Interviewer: The target is the UPF0102 protein DWV34_11015, from the Terrabacteria group.

Its sequence is: MKNHRKTGMEKEETACRFLLTQGYEVIERNFYSRYGEIDIIARDGQYLVFAEVKYRRSTAFGYPGEAVDRRKQQKIHKTAEYYLFCRGMFDRPARFDVVEIIGKKIRVIKNAF

The starting design, a 76-residue minibinder, is: MKEKEAKRILKMMKRLLKFLDKGLKSLDPKDAKSIFRFNVRLFRRLYKRAKDMKPGPEIKEILKKIEEIKAKFFPQ

A model of the two together, with the target as the first chain:
Amino acid sequence: MKNHRKTGMEKEETACRFLLTQGYEVIERNFYSRYGEIDIIARDGQYLVFAEVKYRRSTAFGYPGEAVDRRKQQKIHKTAEYYLFCRGMFDRPARFDVVEIIGKKIRVIKNAF
Amino acid sequence: MKEKEAKRILKMMKRLLKFLDKGLKSLDPKDAKSIFRFNVRLFRRLYKRAKDMKPGPEIKEILKKIEEIKAKFFPQ
């Protein structure tokens, strides 16, 4: 049986590299709390960005758009608030992005939720 | 400890107010609304935390300014 943790790390690594090419500064990865987790924490200009990495195997279906469900959005928001308090990183406004990987295609949806 | 945390909250609120006053004007209204909503909610939680420790006129005035900006960008 394949190690699912290792596969998830590869997708996250790919997302991080893509964000760097897009001008982001990656600050921290895989921040965990009792409320949930944040895949990537980065800077993009004036914003502190909390990014969720989404992977889909197939390109059979179109543009996912607003793919992060509301329960997961709430968990990410709570974890981000916890992160901000723990790190004291209040020097810029927060934003929530999605890095979407469909097959080999990667894109960033800024301010996704 | 409480005073140190309260000063950090005030510093952050001042920085956010500067961003909201100057930065939001250049954004798409839809993006501005969502970004503003999360960050205002964050500051309301910070205010509640500061109020429980040592409420003062500085925090009160900052919250008043936040409400004014909120009314300006989201009148209903």

Where does it sit on the target?

Designer: On a patch of helix, strand and loop. The binder's second helix lies against target Glu81, Leu84, Phe85, Ala94 and Asn111, among others, while its first helix meets the target loop carrying Phe90, Asp91 and Pro93. Every structure and binding effect here is computed rather than measured.

Interviewer: Take that as the working design. Can I order the binder mutation Asn39Leu without worrying about losing binding?

Designer: No, binding is predicted to drop. Asn39, on the second helix, rests against target Pro93 and hydrogen-bonds to the backbone of Ala94. The mutant has no reliable placement on the target, plausibly because leucine's side chain cannot make that bond. Asn39 stays.

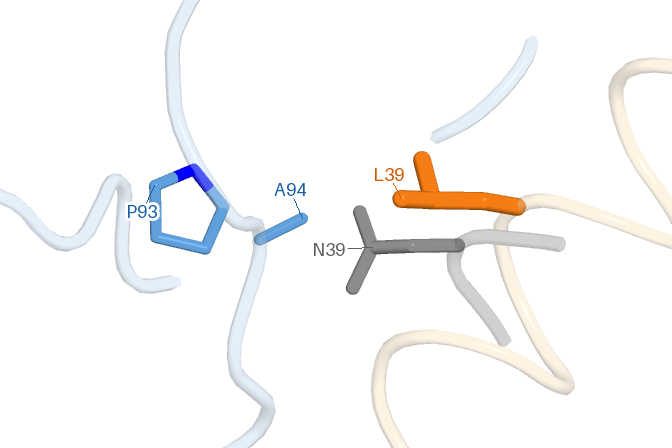
Asn39Leu beside target Pro93 and Ala94, with the old side chain gray, the new one orange and target residues blue. In every panel, a dashed line is a polar contact in that particular model; the text goes by what most predictions agree on, which may be fewer bonds.

Interviewer: After Ile35Arg and Leu42His, does the binder bind more or less avidly?

Designer: Less avidly, the prediction says. On the second helix, Ile35 contacts target Tyr47, Arg95 and Asn111, and Leu42 contacts target Glu81, Leu84 and Phe90. No dependable complex emerges. Polar replacements may spoil that packing, but their effects cannot be separated, and neither is kept.

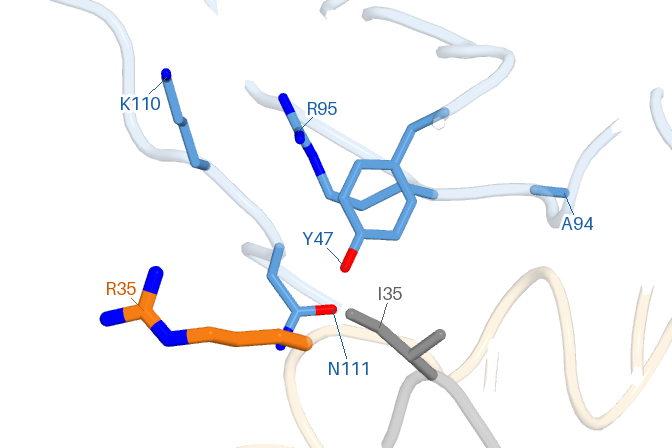
Ile35Arg laid onto the earlier pose, with target Tyr47, Arg95 and Asn111.

Interviewer: True or false: Leu27Met with Arg45Gln would cost some binding.

Designer: False; predicted binding is retained. In the binder's loop, Leu27 only grazes target Tyr47, whereas methionine settles against it. Binder position 45 trades a salt bridge with target Glu81 for contact with Phe85. Gains and losses may cancel, or each may matter little. The working design is unchanged.

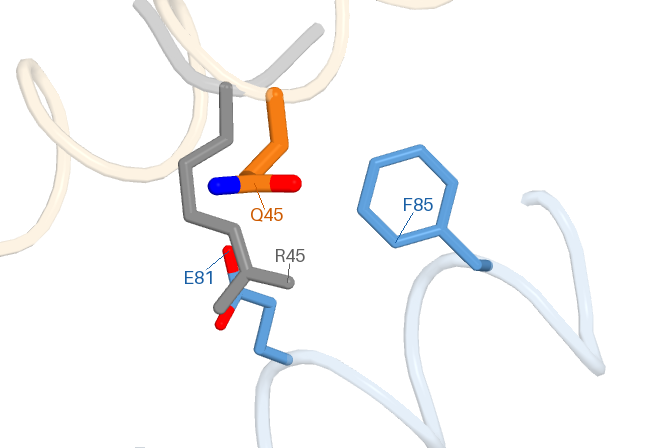
Arg45Gln with target Glu81 and Phe85.

Interviewer: Can I safely order Leu27Glu together with Asn39Leu?

Designer: No, computed binding falls sharply, and both are dropped. Leucine again removes the side chain that bonds to target Ala94, and no trustworthy pose remains. Since this fares worse than Asn39Leu alone, glutamate near target Tyr47 probably adds its own penalty.

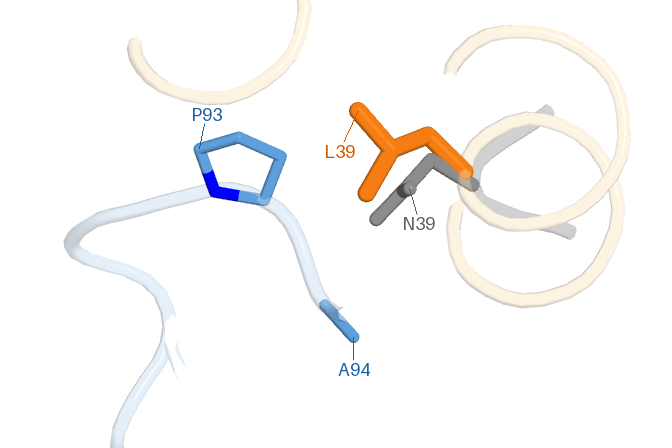
Asn39Leu laid onto the earlier pose, with target Pro93 and Ala94.

Interviewer: Does Arg8Ala make binding more or less avid?

Designer: Apparently neither; modelled binding looks unchanged. Arg8, on the first helix, just brushes target Phe85 and Gly88, and alanine makes no lasting contact. There seems little to lose here, and the mutation is not adopted.

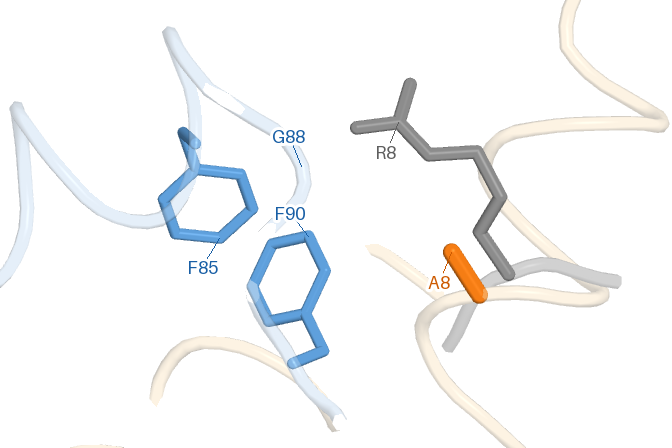
Arg8Ala with target Phe85, Gly88 and Phe90.

Interviewer: True or false: Arg8Lys plus Asn39Leu would weaken binding.

Designer: True, some predicted binding is lost, so neither goes forward. The mutant cannot be placed with confidence. Lysine preserves the charge at a marginal position that tolerates alanine, so the missing bond to target Ala94 is the likelier cause.

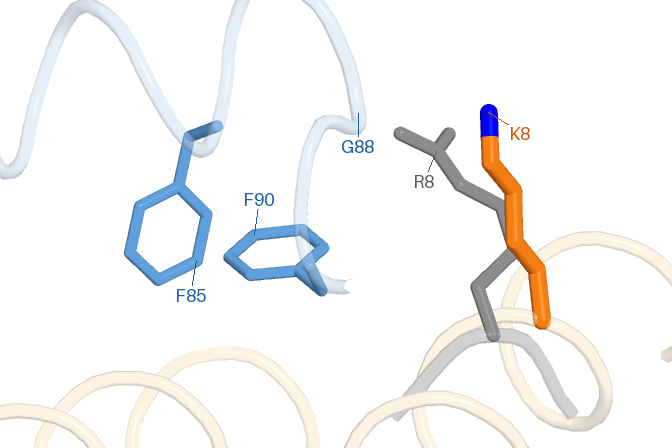
Arg8Lys laid onto the earlier pose, with target Phe85, Gly88 and Phe90.

Interviewer: Can I order Phe19Trp without sacrificing binding?

Designer: Yes, binding is expected to hold steady. Either ring on the first helix leans on target Gln46 and Pro93. The larger one seems to fit without finding new partners, and the working design keeps phenylalanine.

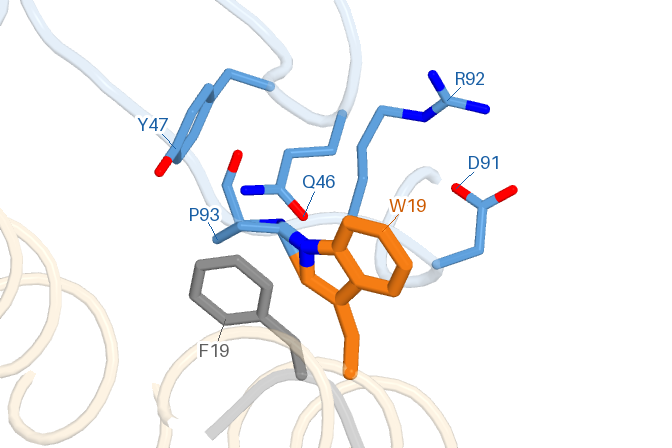
Phe19Trp with target Gln46, Tyr47 and Pro93.

Interviewer: With Met12Gln and Asn39Ile, is binding tighter or weaker?

Designer: Weaker, by prediction, and both are left behind. Binder Met12 normally touches target Phe90, but this mutant has no credible pose to inspect. Isoleucine, like leucine, cannot replace asparagine's bond to target Ala94, though the more polar glutamine could also contribute.

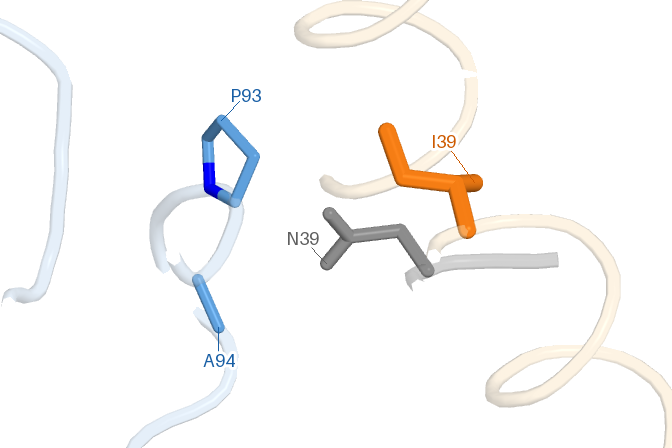
Asn39Ile laid onto the earlier pose, with target Pro93 and Ala94.

Interviewer: True or false: Leu27Ile with Asp31Asn would cost binding.

Designer: False; computed binding is about the same, although the binder shifts. Ile27 reaches target Asn111, while position 31 exchanges its hydrogen bond to Asn111 for one to the Ala112 backbone and also touches Phe113. Binder Met12 and Arg45 gain contacts, but Ser34, Ile35 and Leu46 lose some. It looks like an even trade, and neither mutation is kept.

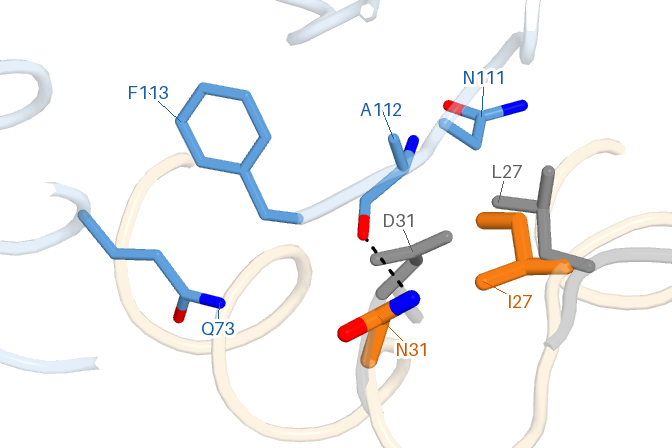
Asp31Asn and Leu27Ile, with the old binder laid onto the new pose beside target Asn111, Ala112 and Phe113.

Interviewer: Is Arg15Met safe to order?

Designer: Yes, predicted binding holds. Arg15, on the first helix, lies against target Asp91 without a salt bridge, and methionine makes the same contact. The charge therefore seems dispensable, but with nothing gained, the working design stands.

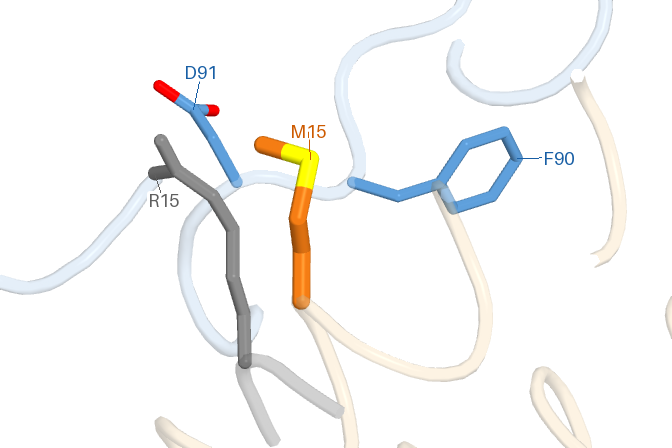
Arg15Met with target Phe90 and Asp91.

Interviewer: After Gly23Asn and Asp31Ala, does it bind more or less avidly?

Designer: Far more avidly, according to the prediction, and this becomes the working design. Position 23 has no steady target contact before or after. Ala31 rests against target Asn111, where aspartate made a hydrogen bond. The pose shifts: binder Glu5 and Ile9 reach target Phe90, and binder Arg8 reaches Asp91. Meanwhile Met12 leaves target Phe90, Phe19 leaves target Pro93, and Ser34 loses its bond to target Asn111. Shedding a charge may ease close packing, and replacing glycine may steady the first helix, but neither mutation can take sole credit.

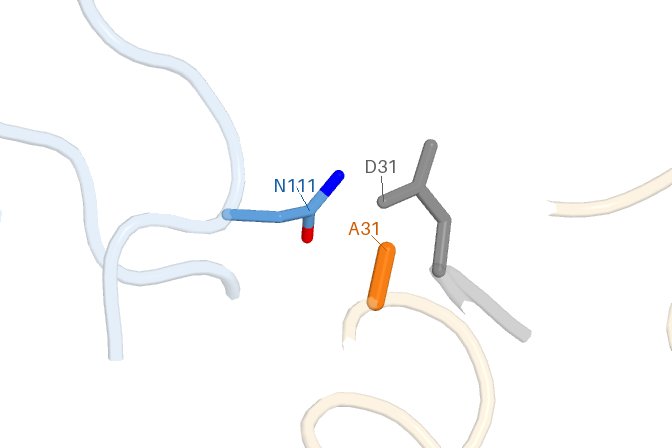
Asp31Ala with target Asn111.

Interviewer: True or false: adding Met12Tyr and Arg49Leu would cost binding.

Designer: True, the predicted loss is large, and both are discarded. Met12 now lies along target Asp91, Arg92 and Pro93; tyrosine meets Phe90 instead, and binder Glu5, Arg8 and Ile9 lose their new contacts. Leu49 touches target Phe85 just as arginine does. The bulky ring may displace the first helix, though a cost from Arg49Leu cannot be excluded.

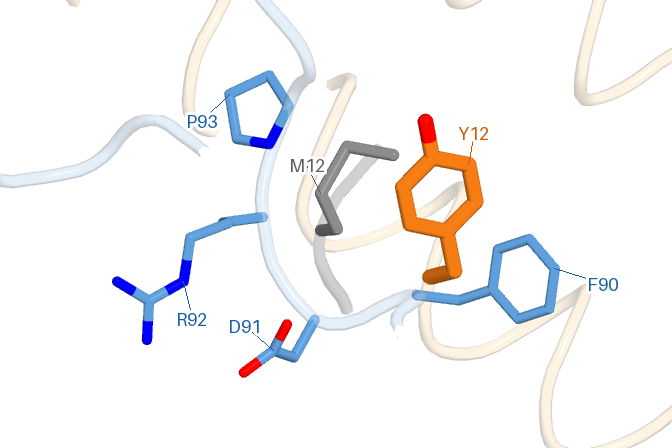
Met12Tyr with target Phe90, Asp91, Arg92 and Pro93.

Interviewer: Can I order Ser34Trp with Arg49Val and keep binding?

Designer: No, binding is expected to drop steeply, so neither stays. In the working design, Ser34 hydrogen-bonds to the backbone of target Phe113, and Arg49 lies on target Phe85. The mutant yields no convincing complex. Tryptophan may crowd the site, while valine is short and suits helices poorly. Both mutants replacing Arg49 fare badly, but each carries another mutation.

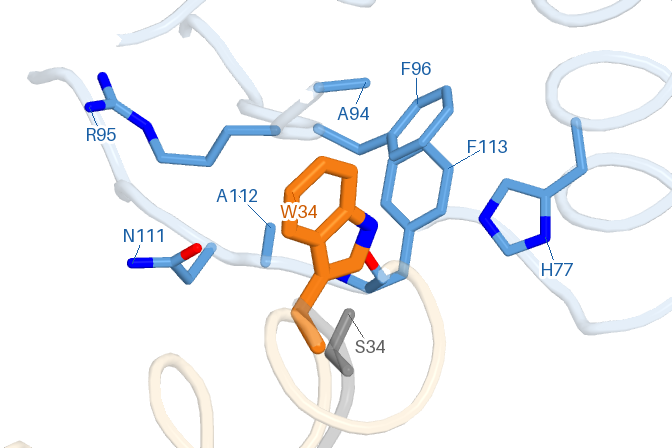
Ser34Trp laid onto the earlier pose, with target His77, Phe96, Asn111 and Phe113.

Interviewer: Does Asn39His leave the binder more or less avid?

Designer: More avid, as modelled, and it joins the working design. Histidine keeps asparagine's contacts with target Pro93 and Ala94, including the backbone hydrogen bond that leucine and isoleucine cannot offer. Binder Met12 exchanges target Arg92 for Phe90, Leu16 picks up target Arg92, and Phe19 gains target Gln46, while binder Glu5 and Arg8 lose contacts. Perhaps the ring preserves the anchor while seating the first helix better.

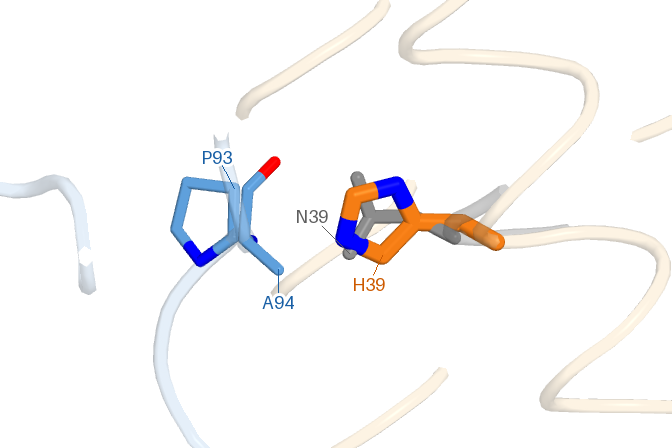
Asn39His with target Pro93 and Ala94.

Interviewer: True or false: Arg15Lys with Leu16Val would give up some binding.

Designer: False; it gains predicted binding, and both are carried forward. Neither residue at 15 holds a target contact in this pose. Val16 keeps leucine's contacts with target Arg92 and Pro93 and adds Asp91. Binder Met1 and Met13 reach target Phe85 and Phe90 respectively, and Ser34's bond to target Phe113 reappears. The smaller valine may let the helix approach more closely, although its effect is not isolated.

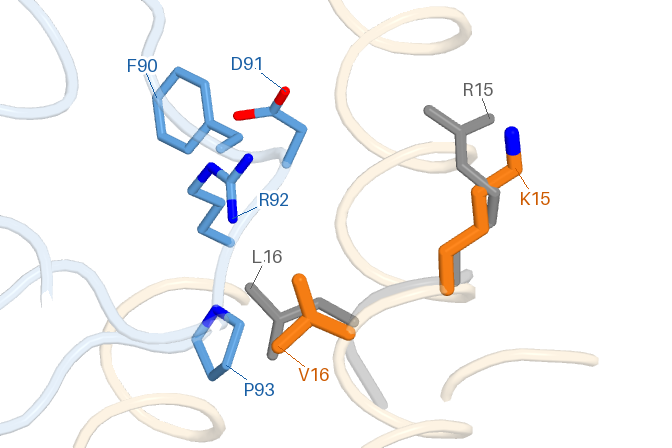
Leu16Val and Arg15Lys with target Phe90, Asp91, Arg92 and Pro93.

Interviewer: Can I order Ser34Lys without worry?

Designer: Yes, computed binding stays level. In place of serine's bond to target Phe113, lysine bonds to the backbones of Asn111 and Ala112 and lies along Ala112 and Phe113. One polar attachment seems to substitute for another. Serine remains in the working design.

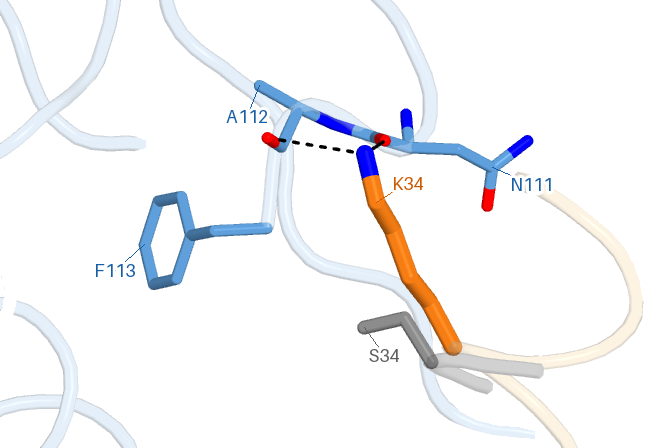
Ser34Lys with target Asn111, Ala112 and Phe113.

Interviewer: And with Leu27Glu and Ser34Lys together, does it bind more or less avidly?

Designer: Much less avidly, the prediction suggests, so the pair is set aside. Leu27 skims target Asn111, whereas glutamate finds no stable partner. Lys34 still makes its backbone bonds, but binder Met1, Met12 and Met13 lose contacts. Since Ser34Lys alone is neutral, Leu27Glu is the likely culprit. Methionine and isoleucine are tolerated there in earlier pairs, so a charge may unsettle the binder's loop; the local contacts do not explain it.

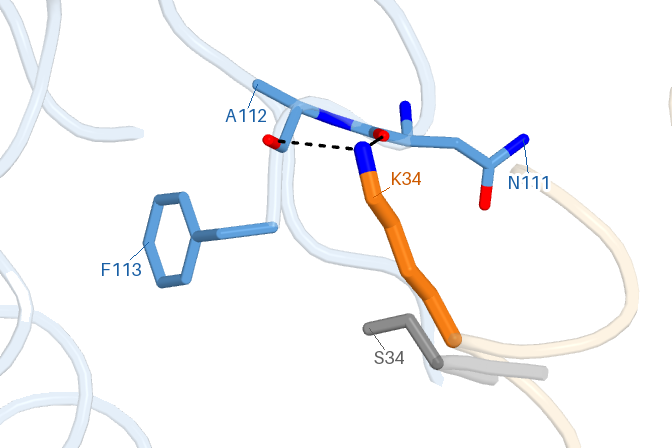
Ser34Lys in the double mutant, with target Asn111, Ala112 and Phe113.

Interviewer: Which design comes out best overall?

Designer: The one carrying Arg15Lys, Leu16Val, Gly23Asn, Asp31Ala and Asn39His. It is predicted to bind far better than the start, with a confidently modelled interface.

Its sequence is: MKEKEAKRILKMMKKVLKFLDKNLKSLDPKAAKSIFRFHVRLFRRLYKRAKDMKPGPEIKEILKKIEEIKAKFFPQ

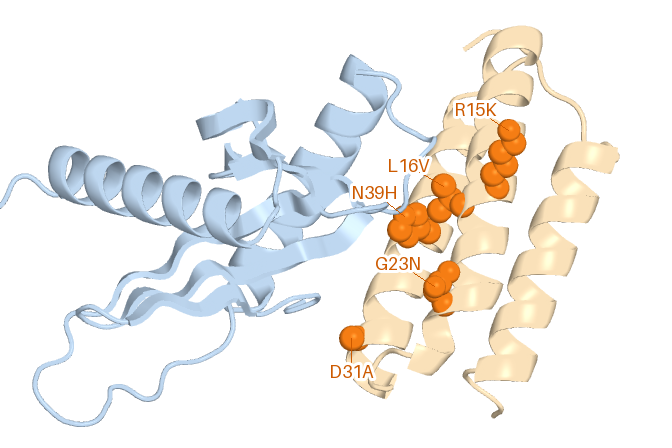
The whole final complex, with the target pale blue, the binder pale orange and side chains that differ from the start as orange spheres.

Interviewer: What does this target want from a binder?

Designer: The predictions favor a hydrophobic face with polar anchors. On the second helix, Phe38 sits among target His77, Ala80, Glu81, Leu84, Ala94 and Phe96, though no mutant tests it. Binder Leu42 and Leu46 cover target Leu84, Phe85 and Phe90, and binder Arg41 and Arg45 form salt bridges with target Glu81. Position 39 appears to need a side chain that hydrogen-bonds to the target's Ala94 backbone, with histidine the best of those tried. Serine or lysine at 34 can bond to the backbone at the target's end.

On the first helix, they favor modestly sized nonpolar residues, Ile9, Met12, Met13 and Val16, along the target loop from Phe90 to Pro93, with an aromatic ring at 19. Alanine at 31 is favored in combination with asparagine at 23.

They argue most clearly against leucine at 39 and glutamate at 27. With less certainty, because the mutations come in pairs, they also discourage isoleucine at 39, large rings at 12 or 34, polar replacements at 35 and 42, and giving up Arg49.